This site on a bacterial plasmid stabilization protein asks a binder to do two kinds of chemistry at once. Its helices expose a tryptophan and several aliphatic side chains among charged groups, and beside them runs a strand with backbone available for hydrogen bonding. A partner has to cover the greasy parts without leaving the polar ones buried and unsatisfied. Every verdict on binding here comes from a predicted interface score, and the structures too are computed, not measured.

The target sequence: MTPISILHEAEIELWEAVQFYENRCAGLGLDFEREIKAAIELIQRSPGRWPLRKDGTRRYLIHRFPYFVVYLIHKGHVWIIAFAHCRRKPGYWSGRARRAEPRRRRRRE

The starting minibinder, 68 residues long: MSKLIYRARIRAVDVETGEVRGEPELKAKSPEALEKLIEKRRKSHKELQKYFPGRKSEIKVKYLPPIQ

This is the structural model for those sequences.
């Protein structure tokens, strides 16, 4: 099973969306989380299913909510780098791919 | 005659660093309904933890004063 992890900035976006939907209707934030979990499982089972974009990311559109799961595959590991609302400017996550690596390179030597 | 809204702030707190990852506020029309939302949130958070390796967090609950 392909390892999958959520980048910290994406985790923040997840919590922001959960709060947004919960504020709209009690329980809707939990519905969003449920949809996110289903999307993650689908991506984990077939990471290469969705088209590779020029920026090295892939995108999965969530059916019930206007959000993309933006992810990449690096050295056999799936990194979710954004939960992007469809109205956000495409590519705003562009600096995050470096933070998806298992360890950032140390500055000295 | 006013109807109260019962509230709690839910914080996901990193166990090693203390960083707060999110602070959604739960609102309900009764204390019992609020407790059910909190429990559902705890279960959902536990299920998501496996996707945040190296960033374990705990749910902290702060009850807020009810509002009208």
């Amino acid at each position: 099973m392909t390892p999958i992890s959520i980048l910290h900035e994406a985790e923040i976006e997840l919590w922001e969306a959960v709060q947004f939907y919960e504020n709209r209707c009690a329980g809707l934030g939990l519905d969003f989380e449920r949809e996110i979990k289903a999307a993650i499982e689908l991506i984990q089972r077939s990471p290469g299913r969705w088209p590779l974009r020029k920026d090295g990311t892939r995108r999965y559109l969530i059916h019930r909510f206007p959000y993309f799961v933006v992810y990449l595959i690096h050295k056999g590991h799936v990194w979710i780098i954004a939960f992007a609302h469809c109205r956000r400017k495409p590519g705003y996550w562009s600096g995050r791919a470096r933070r998806a690596e298992p360890r950032r390179r140390r500055r000295r030597e | 005659m006013s109807k109260l809204i019962y509230r709690a702030r839910i914080r996901a707190v990193d166990v090693e660093t203390g960083e707060v990852r999110g602070e959604p506020e739960l609102k309900a029309k009764s204390p019992e309904a609020l407790e059910k939302l909190i429990e559902k949130r705890r279960k959902s958070h536990k299920e998501l933890q496996k996707y945040f390796p190296g960033r374990k967090s705990e749910i902290k609950v702060k009850y807020l004063p009810p509002i009208q």

Each step mutates the reference, meaning the best binder so far.

## Step 1: K40Q and P53S

Lys40, in the binder's helix, rests on target Leu30, and Pro53, in the loop that follows, on target Ser5. The double mutant scores above the start and becomes the reference.

Gln40 stays on Leu30, while Ser53 pairs its backbone with that of target Ile6 and meets target Trp79. Binder Phe52 gains target Leu14, though binder Glu19 and Arg55 give up polar contacts. Proline has no amide hydrogen to donate, so replacing it plausibly permits the pairing, but either mutation could contribute.

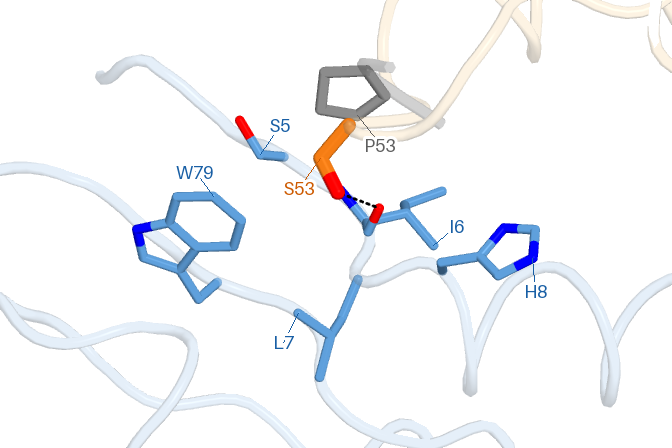
P53S near target Ser5, Ile6 and Trp79, with the old binder overlaid on the new pose: old side chain gray, new one orange, target blue. Here and below, any dashes link polar atoms that lie close in one sampled model; the text follows the consensus of the predictions, so the two can differ.

## Step 2: Q40W and R41G

In the binder's helix, Gln40 touches target Leu30 and Arg41 forms salt bridges to target Glu22 and Glu33. The variant scores far below the reference.

It cannot be docked with confidence, so there are no new contacts to read. A bulky indole, lost salt bridges and a helix loosened by glycine are all candidate causes.

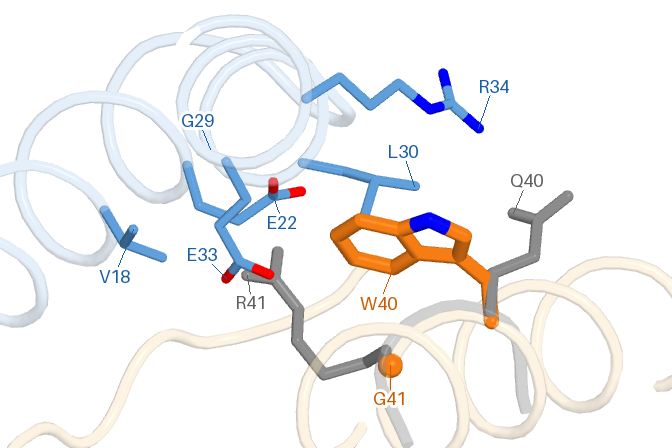
Q40W and R41G overlaid on the earlier pose, near target Glu22, Leu30 and Glu33.

## Step 3: L48H

Further along the helix, binder Leu48 lies against target Glu33 and Lys37. Histidine here is predicted to destabilize the complex severely.

No reliable binding mode emerges. Leucine probably covers the hydrocarbon stems of these charged residues, a job that suits a flat, polar ring poorly.

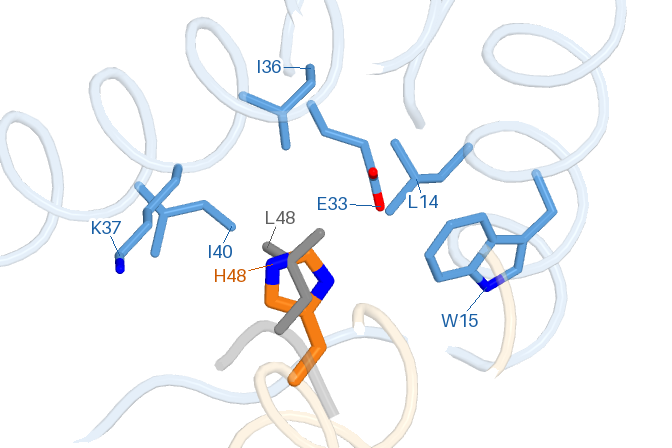
L48H beside target Glu33, Ile36 and Lys37.

## Step 4: E19Q

Glu19 sits in a binder loop and only grazes target His8. By the score, the amide is far inferior to the acid.

Gln19 holds no lasting contact, and the binder's second strand loses the contact of Pro24 with target Glu22 and the backbone hydrogen bond of Glu25 to target Asn23. The charge may help position this region, but so slight a contact hardly explains so large a drop.

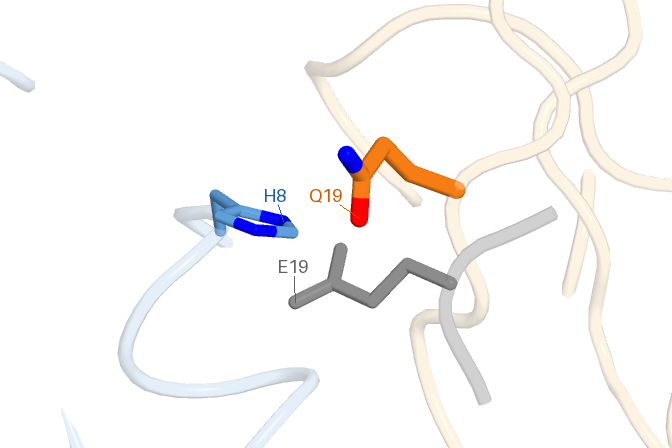
E19Q and target His8.

## Step 5: K27R and S53P

Binder Lys27, on the second strand, brushes target Ala26, while Ser53 pairs with target Ile6 and touches Trp79. This combination falls far below the reference in score.

Arg27 is as peripheral as the lysine. Pro53 returns to target Ser5 and forfeits the pairing, although binder Glu19 and Arg55 recover hydrogen bonds. Proline is the likelier culprit, mirroring step 1, though again it is not tested alone.

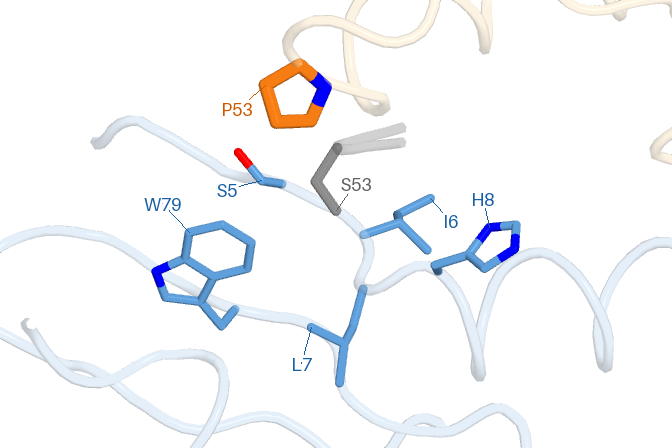
S53P alongside target Ser5, Ile6 and Trp79.

## Step 6: E23H and S44N

Glu23, on the binder's second strand, makes a backbone hydrogen bond to target Gln19, and helical Ser44 bonds to target Glu33. Together the mutations are predicted to be strongly destabilizing.

Asn44 bonds to both Glu33 and Lys37 of the target, but His23 scarcely reaches Gln19, and binder Glu25 and Arg41 lose their links to target Asn23 and Glu22. The local gain seems to be outweighed, with neither mutation singled out.

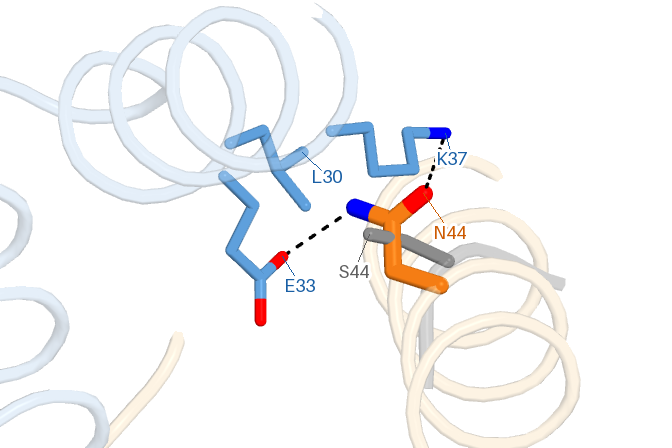
S44N among target Leu30, Glu33 and Lys37.

## Step 7: H45N

From the binder's helix, His45 leans on target Trp15. The asparagine variant scores far below the reference.

Asn45 only skims the indole, and binder Pro24, Glu25 and Leu48 also lose contacts. Asparagine can mimic some of histidine's hydrogen bonding but not its aromatic face, which is probably what matters against tryptophan.

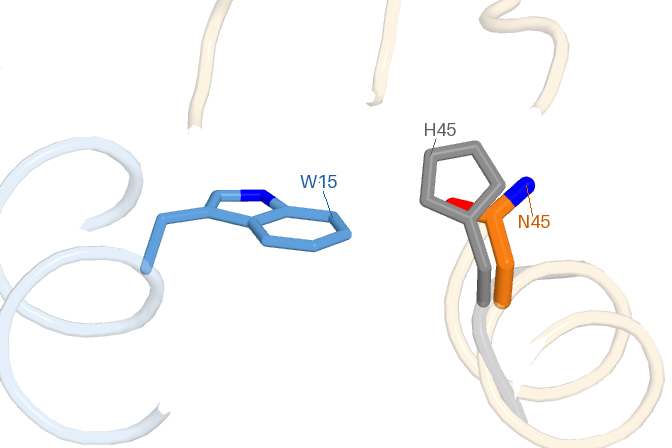
H45N next to target Trp15.

## Step 8: F52V

Phe52, just past the binder's helix, covers target Ile6, Glu11 and Leu14. With valine, the prediction is a much less stable complex.

Val52 hardly reaches Ile6 and Glu11 and misses Leu14. Binder Ile10 picks up target Trp15, but the second strand sheds contacts. Being hydrophobic is apparently not enough without the reach to span the target's strand and helix.

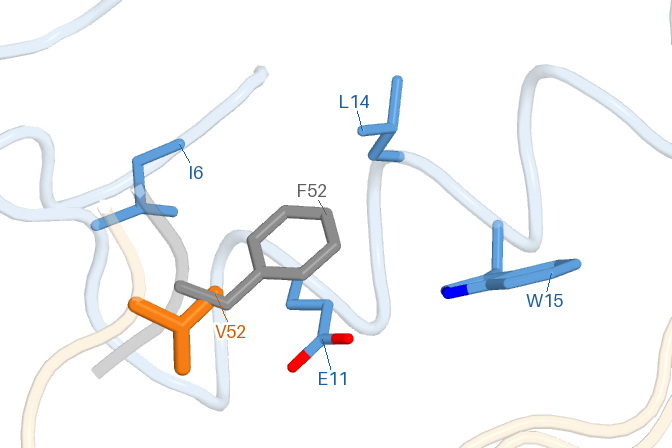
F52V facing target Ile6, Glu11 and Leu14.

## Step 9: E19A

This mutation trims binder Glu19, with its glancing loop contact to target His8, to a methyl group. The result is inferior by the score.

Ala19 has no persistent partner, and the other contacts hold. Both neutral replacements lose ground, suggesting a role for the charge, though the contacts at this position do not say why glutamine costs more.

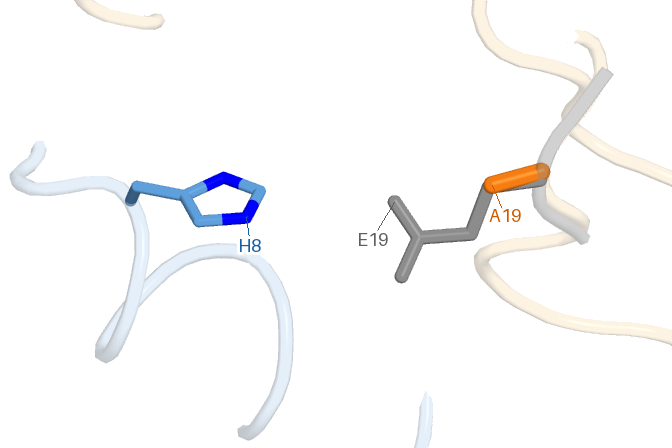
E19A and target His8.

## Step 10: E47F and F52R

Glu47 in the binder's helix forms a salt bridge with target Lys37, and Phe52 sits on target Ile6, Glu11 and Leu14. The pair scores far below the reference.

Phe47 still touches Lys37 without pairing charges, and Arg52 trades its packing for a salt bridge to Glu11. The binder shifts, taking its Ala12 and Arg21 off target Trp15 and making other contacts. The new ion pair presumably cannot repay what the two mutations remove.

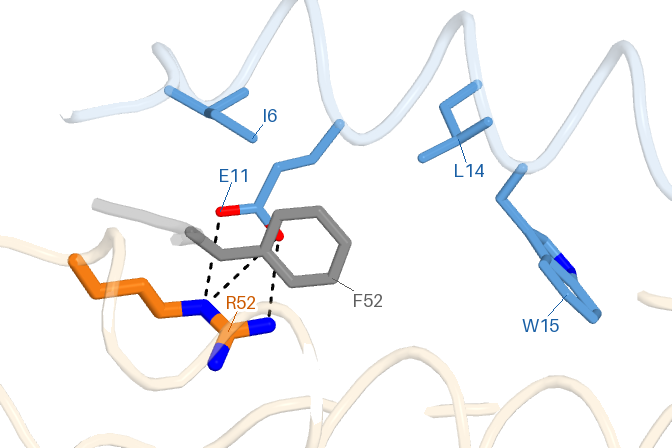
F52R with target Ile6, Glu11, Leu14 and Trp15.

## Step 11: R41K and L48N

Along the binder's helix, Arg41 bridges target Glu22 and Glu33, and Leu48 covers target Glu33 and Lys37. A large destabilization is predicted.

The model finds no trustworthy placement. A polar residue at 48 could be sufficient cause, as in step 3, so little can be concluded about lysine at 41.

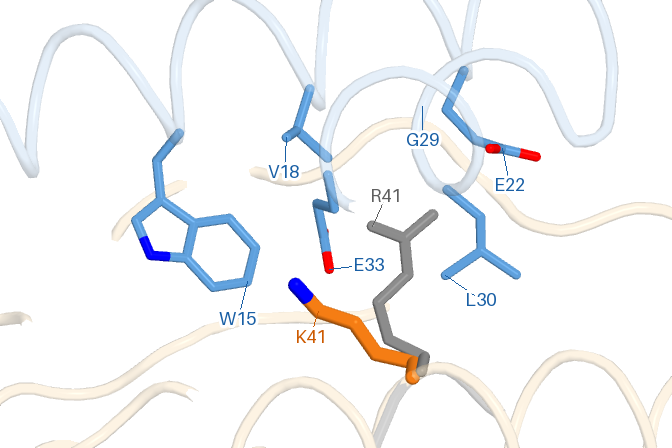
R41K overlaid on the earlier pose, near target Glu22, Leu30 and Glu33.

## Step 12: E47K

Here the charge is reversed on binder Glu47, the helical partner of target Lys37. The variant scores below the reference.

Lys47 remains against Lys37, but the salt bridge is gone and the binder's second strand loses contacts with target Trp15, Gln19 and Glu22. Exchanging attraction for repulsion is the simplest reading.

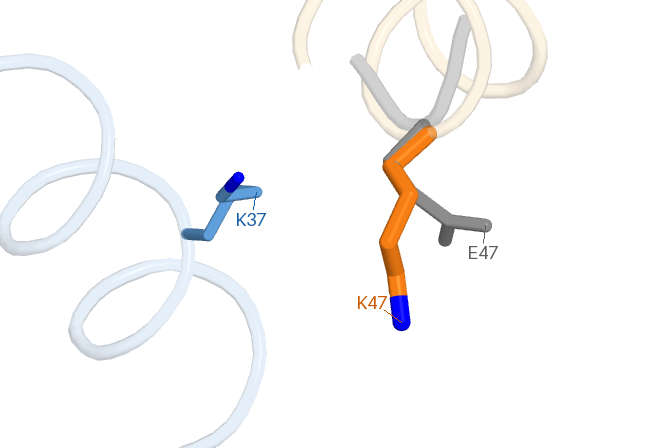
E47K opposite target Lys37.

## Step 13: S44R and E47R

About a turn apart on the binder's helix, Ser44 bonds to target Glu33 and Glu47 pairs with target Lys37. The double arginine is far inferior by the score.

Its position on the target is too uncertain to interpret. Crowding at 44 and repulsion from Lys37 are both plausible, and this step cannot separate them.

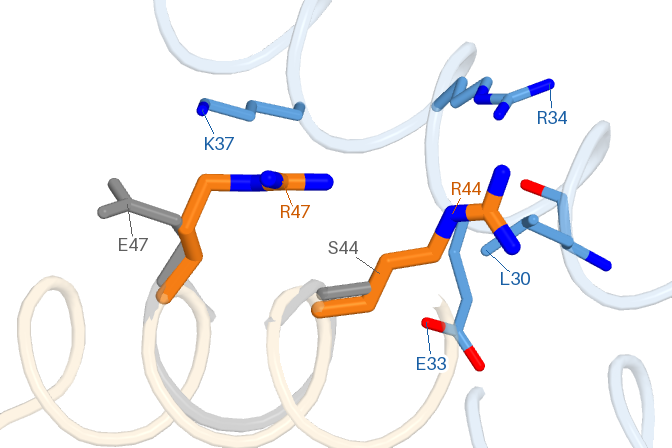
S44R and E47R overlaid on the earlier pose, near target Glu33, Arg34 and Lys37.

## Step 14: S44H

Binder Ser44, with its hydrogen bond to target Glu33, now changes alone. Histidine is predicted to destabilize the complex.

His44 keeps that bond and adds packing against target Leu30 and Glu33, but binder Leu48 loses its hold on Glu33. The ring may wedge its neighbor away. A preference for a small residue would also fit the asparagine and arginine variants.

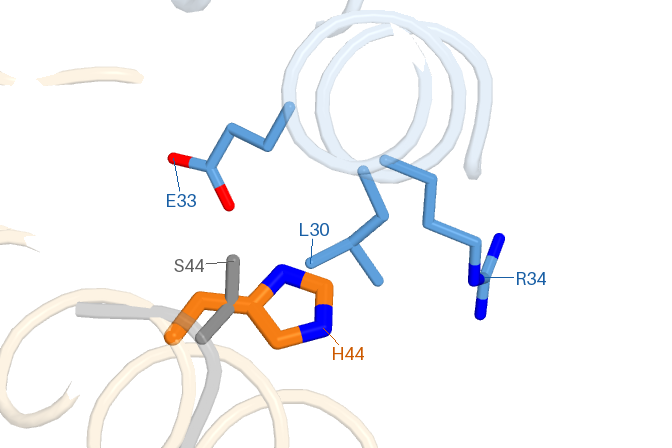
S44H beside target Leu30, Glu33 and Arg34.

## Step 15: H45D and S57R

Binder His45 rests on target Trp15, while Ser57, on the third strand, is just within reach of target Glu11. The score puts this variant far below the reference.

Arg57 gains a salt bridge to Glu11, but Asp45 makes only marginal contact with Trp15 and target Glu33, and binder Ser53 loses its backbone pairing. Step 7 suggests that removing the ring could account for much of this, and an acid near Glu33 may add to it.

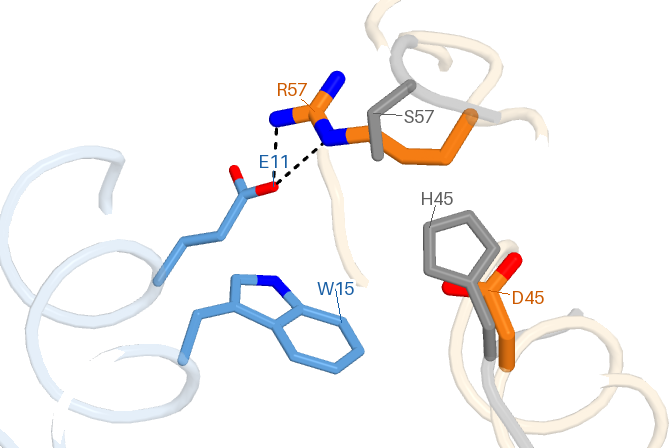
H45D and S57R with target Glu11 and Trp15.

## Step 16: G22Y

Gly22, on the binder's second strand, makes only faint contact with target Trp15 and Gln19. Tyrosine is inferior by the score.

Tyr22 does reach Trp15, as does binder Phe52, but binder Ala12 and Arg21 come off it, and Arg21 stops packing against target Glu11. The added ring seems to displace existing contacts more than supplement them.

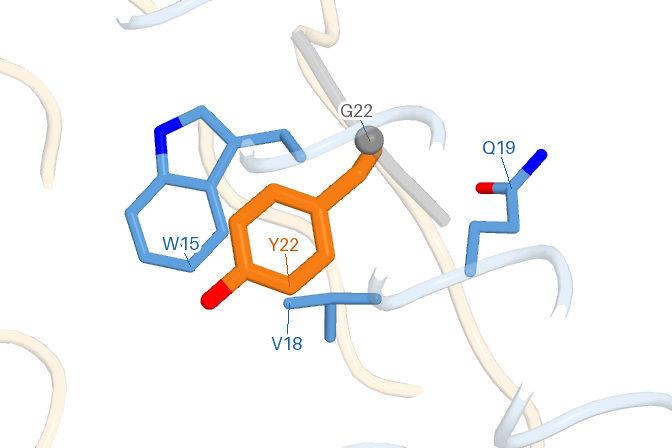
G22Y near target Trp15, Val18 and Gln19.

## Step 17: R41H

Arg41 extends from the binder's helix to form salt bridges with target Glu22 and Glu33. Histidine is predicted to stabilize the complex, and this variant becomes the reference.

His41 hydrogen-bonds to Glu33 and lies against target Leu30, so the salt bridges prove dispensable in the model. Exposed ion pairs often yield little net energy, and a compact ring may combine packing and hydrogen bonding at less cost in flexibility.

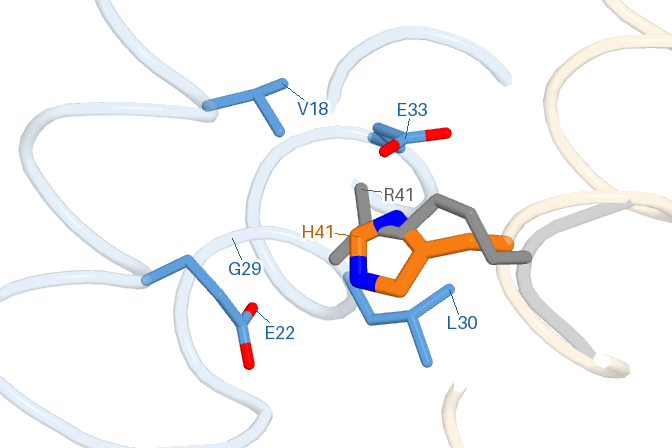
R41H among target Glu22, Leu30 and Glu33.

## Step 18: P24V

On the binder's second strand, Pro24 nestles among target Trp15, Val18, Gln19 and Glu22. Valine scores above the reference and is carried forward.

Val24 touches the same residues. Binder His41 gains packing against Glu22, while binder Arg21 and Glu25 lose contacts with target Ile12 and Asn23. The contacts alone do not explain the gain, but valine's preference for strands may.

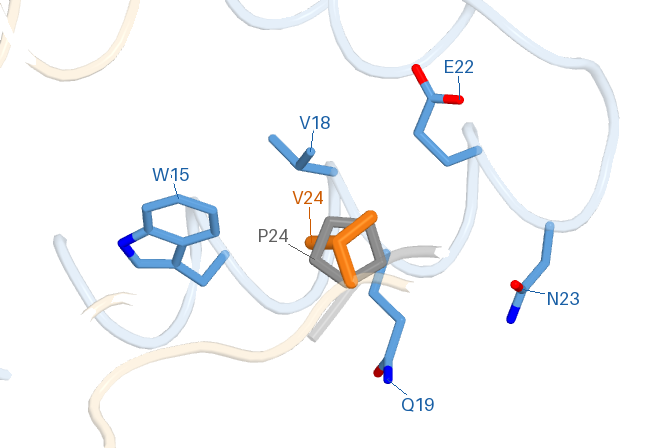
P24V against target Trp15, Val18, Gln19 and Glu22.

## Step 19: S53A

Binder Ser53 hydrogen-bonds to the backbone of target Ile6 through both main chain and hydroxyl, and touches target Trp79. Alanine scores about level with the reference, which keeps its serine.

Ala53 preserves the backbone pairing and the Trp79 contact. The hydroxyl therefore appears to add little, consistent with the backbone amide being what proline lacks.

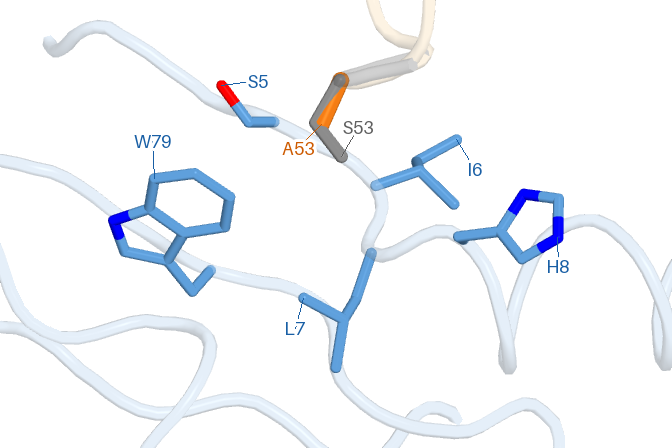
S53A alongside target Ile6 and Trp79.

## The resulting binder

The best design is that of step 18, which carries K40Q, P53S, R41H and P24V. It scores far above the start, and its interface is predicted with confidence.

Its sequence: MSKLIYRARIRAVDVETGEVRGEVELKAKSPEALEKLIEQHRKSHKELQKYFSGRKSEIKVKYLPPIQ

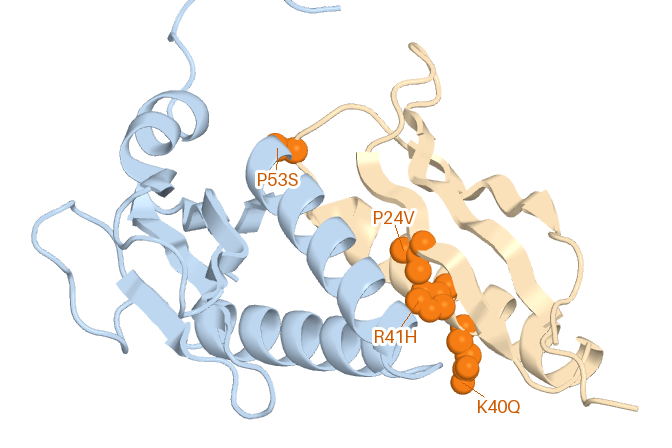
The whole final complex, with the target pale blue, the binder pale orange and side chains that differ from the start as orange spheres.

## What the target asks for

Along the target's strand, the predictions favor backbone pairing with Ile6, supplied by binder Tyr51 and residue 53. Serine and alanine serve about equally at 53, whereas proline appears unfavorable. Tyr51, never varied, also covers target Ile4 and Ile40. Next to it, binder position 52 does best with a large hydrophobic ring that reaches target Leu14.

Around target Trp15, the favored arrangement is a ring at binder position 45, valine over proline at 24, and glycine over tyrosine at 22. Toward target Leu30, Glu33 and Lys37, the predictions prefer a binder helix with histidine at 41, a small hydrogen-bonding residue at 44, an acid at 47 and leucine at 48. They also favor keeping binder Glu19 near target His8, for less evident reasons.

The changes to avoid, by these predictions, are polar residues at binder position 48, loss of the rings at 45 and 52, positive charge facing target Lys37, and added bulk that wins a contact at a neighbor's expense.